The target was an AsnC family transcriptional regulator from Pseudomonadota.

Target sequence: MSDEIDQLLISALMQDSRSSLKTLASLSGLSSPSVAERIRKLEEREVIKGYTVEVDPKAFGYQLQAIIRIRPLPGQLQEVERQIQNIPQFTECDKVTGDDCFIARLHVRSIEQLDSLLDGLNAYAETNTSIIKKSPVKRRLPPMA

Starting minibinder sequence: NDDETERLIRRAERIIRKEGMKLAERVAKVFAKLQKAARKLGTKAGKKLAKRLHRQRIRAVLGIFEAADQMVRLVRRLIEEAAAQ

Structure prediction before any mutation:
Amino acid sequence: MSDEIDQLLISALMQDSRSSLKTLASLSGLSSPSVAERIRKLEEREVIKGYTVEVDPKAFGYQLQAIIRIRPLPGQLQEVERQIQNIPQFTECDKVTGDDCFIARLHVRSIEQLDSLLDGLNAYAETNTSIIKKSPVKRRLPPMA
Amino acid sequence: NDDETERLIRRAERIIRKEGMKLAERVAKVFAKLQKAARKLGTKAGKKLAKRLHRQRIRAVLGIFEAADQMVRLVRRLIEEAAAQ
Repeated sequence: MSDEIDQLLISALMQDSRSSLKTLASLSGLSSPSVAERIRKLEEREVIKGYTVEVDPKAFGYQLQAIIRIRPLPGQLQEVERQIQNIPQFTECDKVTGDDCFIARLHVRSIEQLDSLLDGLNAYAETNTSIIKKSPVKRRLPPMA
Repeated sequence: NDDETERLIRRAERIIRKEGMKLAERVAKVFAKLQKAARKLGTKAGKKLAKRLHRQRIRAVLGIFEAADQMVRLVRRLIEEAAAQ
């Protein structure tokens, strides 16, 4: 994307996603209708994929996070994938190249809950679990330029 | 503790981003006044200047957002260093 006005609009929304059309118009020097049209086009082209809120899972008692590598046992790939999809404590999961591994992020309220979830998966997969100590980089956009 | 440290970092980030947005709006208003003054000249040079000022407005606002991002990273580092003592 080479349009500096669109870059400004995206950057402003990343600074504060509740920015009004009036604020965005003031920043860009465009009218509010022109800003709205540019945003609509960015959404239509899926440059802007959506809007969400960031919520702290600790507010709901999820004190622990883990990264889990999950390697399905022979013949169990579809079953493991289905189970991951149906366990809501998995908030992210990627299937990665190489060993047919899934790498997932898991939120739990206790060590006991983690053990219980792992026990259920161990019938179908080998797992390797690391408790997250710190997240020095939060989810963010790579540079636009 | 780690929870208090992270809460302080998130509060600092909210402050920096809010104040950065306010500064960006103030700078944009300054450019708006300069663009208006340039257009009032009624000359070819005045219209050309207004277009240049508009491009500089965009770049100035983007620069402020970049500076806010840099300040968040710096303040996080400072808070984490203080918590480690």

All structures and outcomes described here were predicted by computation, and none was measured in an experiment.

The first round made Ala28→Leu + Arg76→Asn in the binder, and the predicted effect was strongly negative. Ala28, in the binder's first helix, had rested against target Leu27, while Arg76, in the second, had only grazed target Lys138. The variant could not be placed on the target with confidence. Leucine may have been too bulky for the space beside Leu27, but the two substitutions could not be judged separately. Neither was kept.

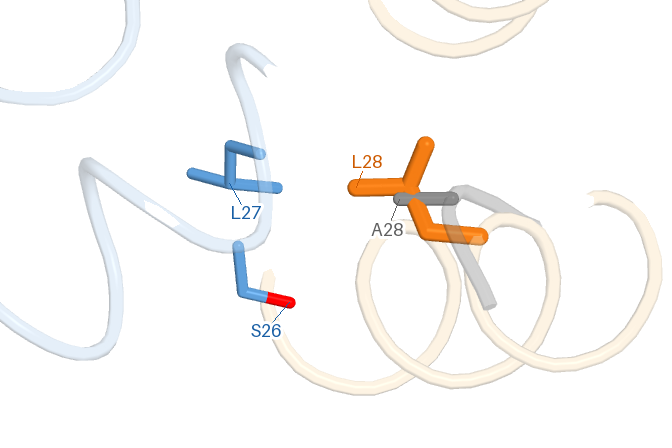
Ala28→Leu beside target Ser26 and Leu27, with the old side chain in gray, the new one in orange and target residues in blue. Each close-up shows one of several predicted models, with close polar atoms joined by dashes; the text follows the consensus of the predictions, so the two can differ.

Round two, Ile58→Ala + Phe65→Trp, was disfavored by the calculation. Both positions lay in the second helix, where Ile58 had packed against target Glu4, Ile5, Leu8 and Ser28, and Phe65 against target Ser11, Ala12 and Gln15. No reliable binding arrangement emerged. Alanine would offer much less nonpolar surface and tryptophan would demand more room, so either could have spoiled the fit. The starting design was retained.

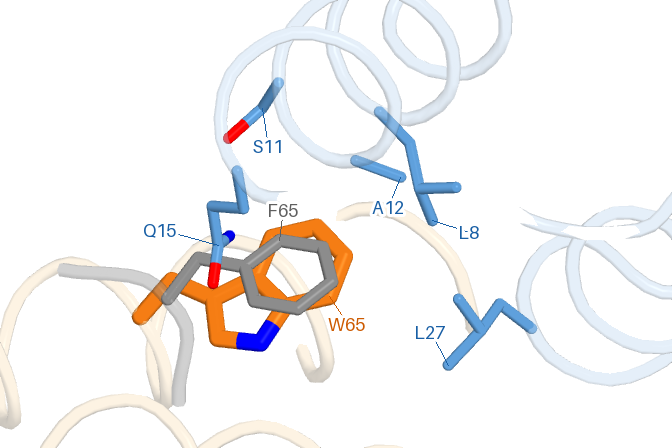
Phe65→Trp among target Leu8, Ser11, Ala12, Gln15 and Leu27.

With Glu6→Gln + Glu25→Lys in round three, predicted affinity was essentially unchanged. In the first helix, the neutral Gln6 gave up the salt bridge that Glu6 had made with target Lys138. Lys25 still lay against target Thr23 but lost the glutamate's contact with target Leu27. Unless the effects canceled, neither the salt bridge nor the negative charge at position 25 mattered much. The pair was not adopted.

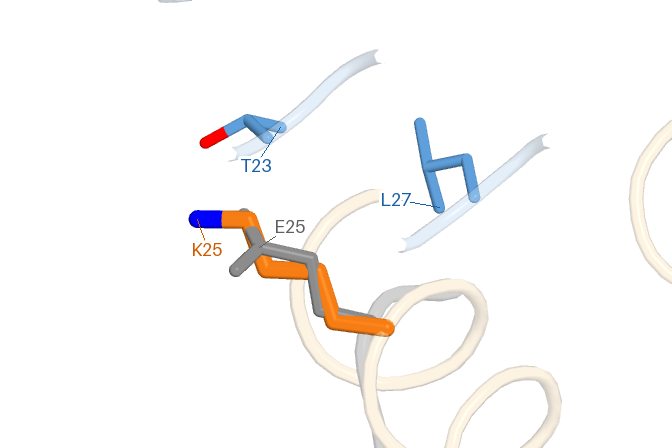
Glu25→Lys near target Thr23 and Leu27.

Lys51→Arg, in round four, was neutral in the calculation. Neither side chain made a lasting contact with the target from this position in the second helix, and the positive charge was preserved. The starting design remained the best design so far.

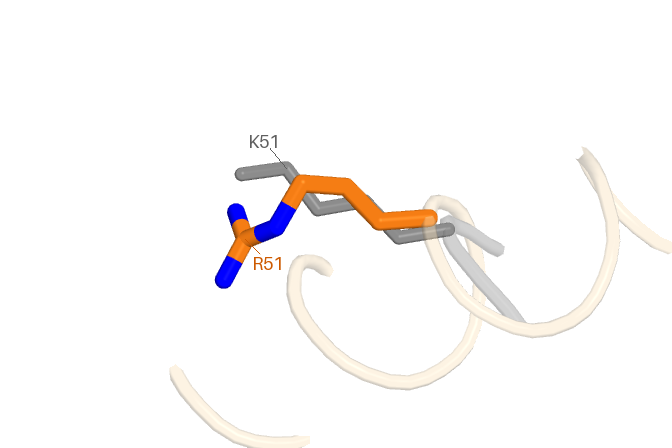
Lys51→Arg, with no target residue near enough to be drawn.

The fifth round combined Ala24→Pro + Phe65→Trp and was expected to reduce affinity sharply. Ala24 had only brushed target Leu27, whereas Phe65 had covered target Ser11, Ala12 and Gln15, and the variant yielded no dependable complex. Proline lacks the amide hydrogen needed for helical hydrogen bonding and may have distorted the first helix. Tryptophan at position 65 had now appeared in two disfavored variants, though never alone. Both substitutions were discarded.

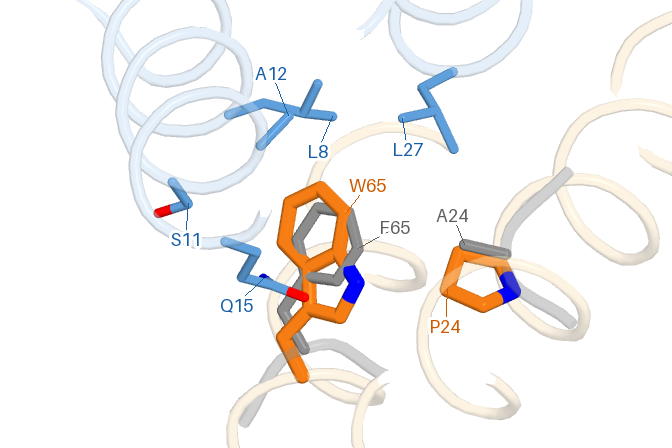
Phe65→Trp + Ala24→Pro, with target Leu8, Ser11, Ala12, Gln15 and Leu27.

In round six, Phe65→Pro + Asp69→Leu was strongly disfavored by the calculation and was set aside. The position of the binder on the target became uncertain. Proline removed the aromatic ring and probably strained the second helix, while leucine could not reproduce the hydrogen bond from Asp69 to target Gln15. Either could have accounted for the result.

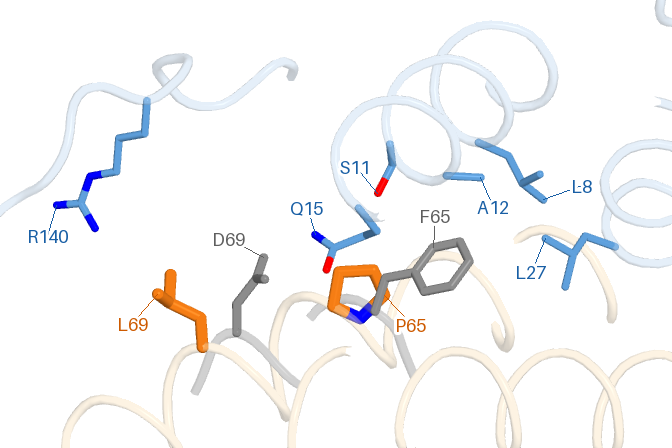
Phe65→Pro + Asp69→Leu, with target residues including Ser11, Ala12, Gln15 and Arg140.

Predicted affinity was much lower with Arg57→Tyr, the sole substitution of round seven. From the second helix, Arg57 had donated a hydrogen bond to the backbone of target Ser26 and lain against target Gly29. The tyrosine variant had no well-defined placement and was rejected. A rigid ring probably could not follow the path by which the long, flexible arginine reached that backbone.

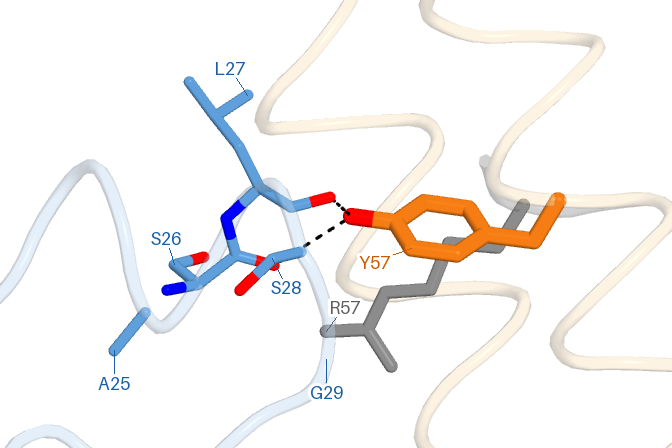
Arg57→Tyr beside the target segment from Ala25 to Gly29.

Round eight made Arg57→Ile, for which the predicted effect was negative, although less so than for tyrosine. Again no trustworthy complex was obtained. Isoleucine is short and branched, and its side chain cannot donate a hydrogen bond to target Ser26. Together, the two rounds suggested that this site needed both reach and a suitable donor, and Arg57 stayed.

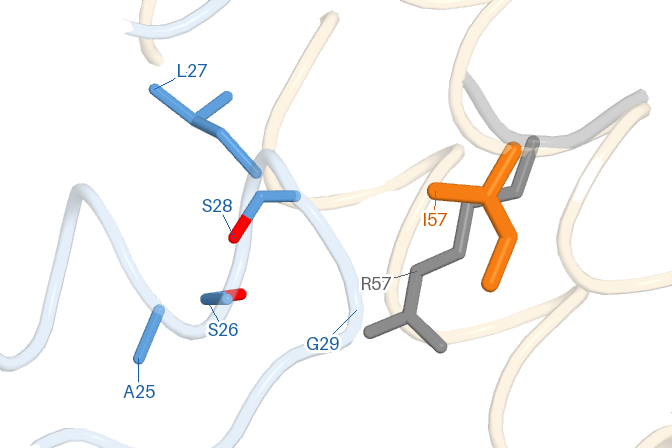
Arg57→Ile beside target Ser26, Leu27, Ser28 and Gly29.

Arg59→Thr, in round nine, was expected to reduce affinity. Arg59, also in the second helix, had formed a salt bridge with target Glu4, and the threonine variant could not be positioned reliably. A short, uncharged residue could not supply that pairing, which probably explained the decline. The starting design was still the best design so far.

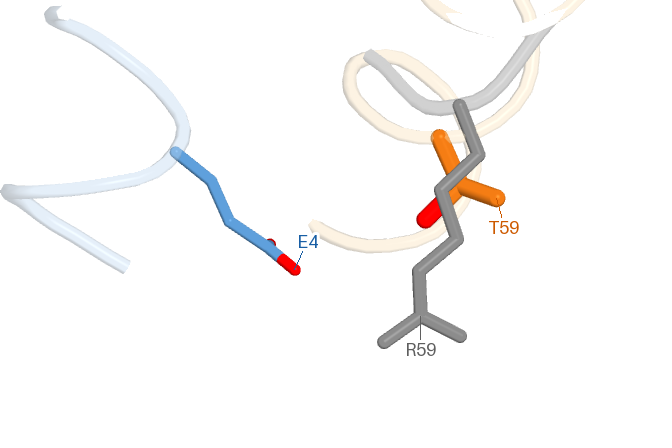
Arg59→Thr near target Glu4.

Round ten introduced Glu25→Leu + Leu34→Lys into the first helix, and predicted affinity was much higher. Leu25 packed against target Thr23 and Leu27, as the glutamate had, and binder Arg57 gained a contact with target Ser28. Position 34 had no persistent target contact before or after. Leucine plausibly suited the methyl groups of Thr23 and Leu27 better than either charged residue tried there. However, Lys34 might have contributed through the binder's own fold or charge, so neither substitution could take sole credit. Both were carried forward in the new best design so far.

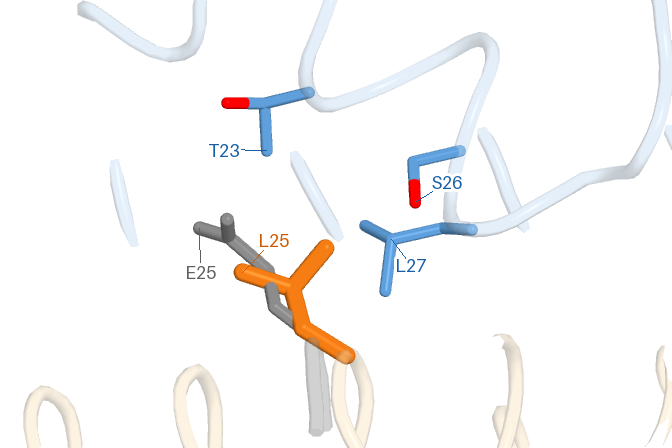
Glu25→Leu against target Thr23, Ser26 and Leu27.

On that background, the calculation disfavored Ala24→Asp in round eleven. The aspartate pressed against target Leu27, which alanine had scarcely reached. Meanwhile, binder Leu25 lost contact with target Thr23, Ala28 with target Leu27, and Arg57 with target Ser28. A charged group, and one poorly suited to helices, seemed to have unsettled the packing around this nonpolar patch. Ala24 was kept.

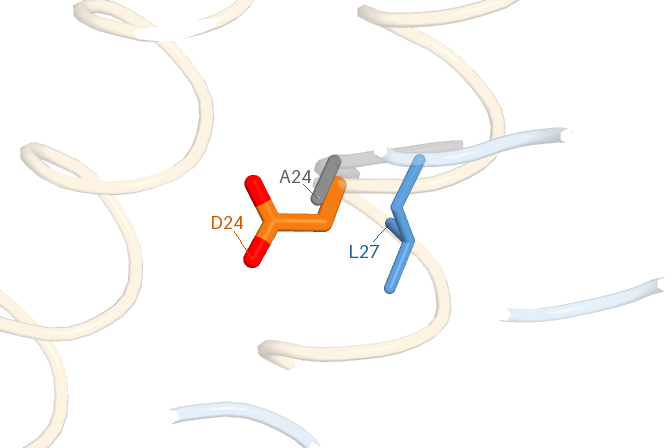
Ala24→Asp next to target Leu27.

The predicted effect of Arg59→Lys + Phe65→Gln in round twelve was negative. Lys59 preserved the salt bridge with target Glu4 but not the arginine's packing against it, although binder Leu62 now touched that residue. Gln65 made a hydrogen bond to the backbone of target Leu8, in place of the ring's packing against Ser11, Ala12, Gln15 and, in the best design so far, Leu27. Binder Asp69 also lost its hydrogen bond to target Gln15, while Ala28 parted from target Leu27 and Arg57 from target Ser28. Loss of the ring seemed the likelier cause, though it was not isolated. The pair was dropped.

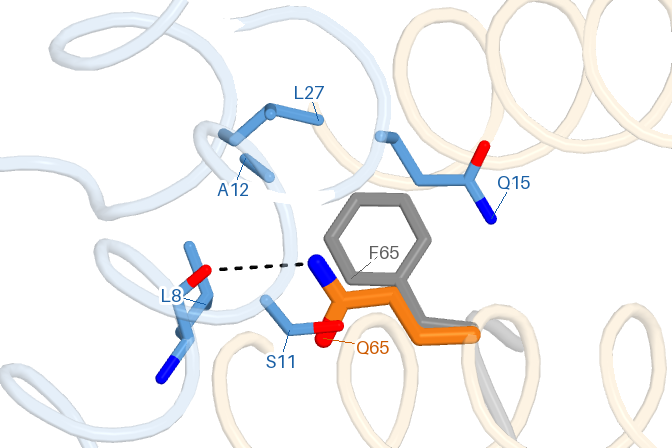
Phe65→Gln among target Leu8, Ser11, Ala12, Gln15 and Leu27.

Round thirteen, Glu19→Thr, was expected to enhance affinity. Neither residue at this position in the first helix engaged the target consistently, so the contacts did not explain the gain. The substitution joined Leu25 and Lys34 in the best design so far.

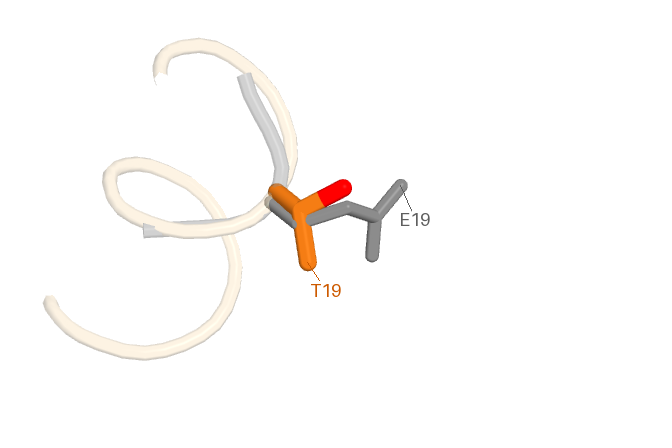
Glu19→Thr, with no target residue close enough to appear.

Met21→His + Arg57→Thr followed in round fourteen, with a strongly negative predicted effect. Met21, in the first helix, had by then settled against target Leu27, whereas His21 only skimmed target Gln15, Thr23 and Leu27. Thr57 lost the hydrogen bond to the backbone of target Ser26 and merely grazed Leu27. Binder Arg17 also lost its hydrogen bond to target Gln15, and Leu25 and Val61 lost their packing on target Thr23 and Leu27, respectively. The result agreed with the earlier replacements of Arg57, but the more polar histidine may have shared responsibility. Neither was retained.

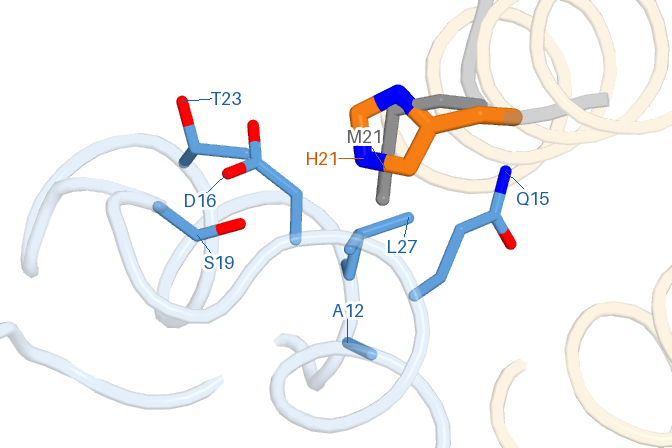
Met21→His with target Ala12, Gln15, Asp16, Ser19, Thr23 and Leu27.

In round fifteen, Asp69→Glu was expected to reduce affinity greatly. Glu69 still formed a hydrogen bond with target Gln15, but the bond from binder Arg17 to the same glutamine disappeared. The extra methylene group may have disturbed an arrangement that let both helices engage Gln15, indicating that length mattered even when charge was conserved. Asp69 was left in place.

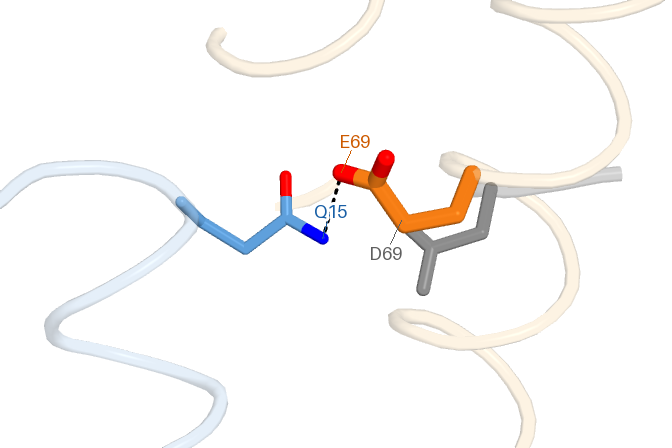
Asp69→Glu beside target Gln15.

Arg26→Lys, in round sixteen, left predicted affinity about the same. This exchange in the first helix kept the positive charge, and neither residue held a contact with the target. It was not carried forward.

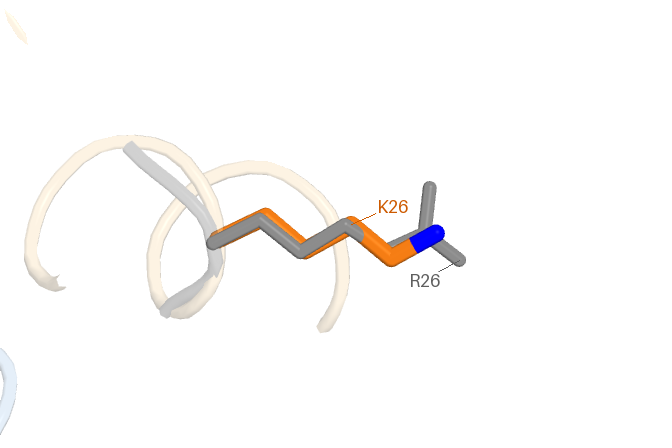
Arg26→Lys, with no target residue within drawing range.

The best design overall was therefore that of round thirteen, carrying Glu19→Thr + Glu25→Leu + Leu34→Lys. Its predicted affinity was much higher than that of the starting design, and its interface was modelled with confidence.

Final minibinder sequence: NDDETERLIRRAERIIRKTGMKLALRVAKVFAKKQKAARKLGTKAGKKLAKRLHRQRIRAVLGIFEAADQMVRLVRRLIEEAAAQ

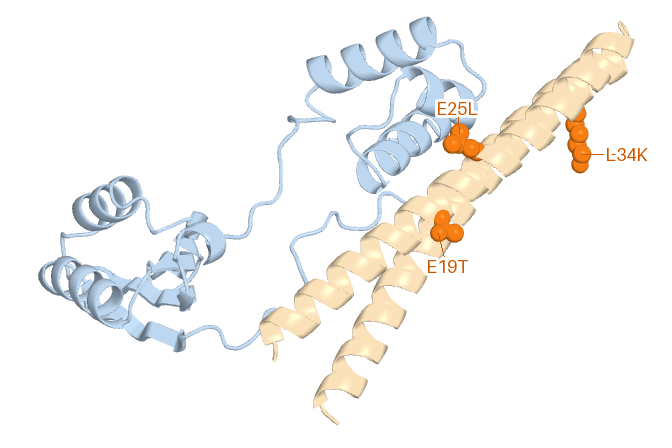
The final complex, with the target in pale blue, the binder in pale orange and the side chains that differ from the start as orange spheres.

Taken together, the predictions favored a binder that covered target Leu8, Leu27 and their neighbors with closely fitted nonpolar side chains. Ile58, Val61, Leu62 and Phe65 supplied these from the second helix, and Met21, Leu25 and Ala28 from the first. Around this patch, the calculation preferred polar residues of particular reach: arginine at 57 for the backbone of target Ser26, arginine at 59 for target Glu4, and aspartate at 69, which shared target Gln15 with binder Arg17. The hydrogen bond from binder His54 to the backbone of target Ser28 and the salt bridges from binder Asp3 and Glu80 to target Lys58 and Lys134 were present but untested.

The predictions argued against replacing Arg57 with a ring or a short side chain, putting threonine at 59, lengthening Asp69 or placing aspartate at 24. On the weaker evidence of paired substitutions, they also argued against helical prolines, a larger residue at 28, a smaller one at 58, histidine at 21 and replacement of Phe65. Away from the interface, swaps between lysine and arginine made little difference, but the favored design included Thr19 and Lys34, so positions without target contacts could not be assumed irrelevant.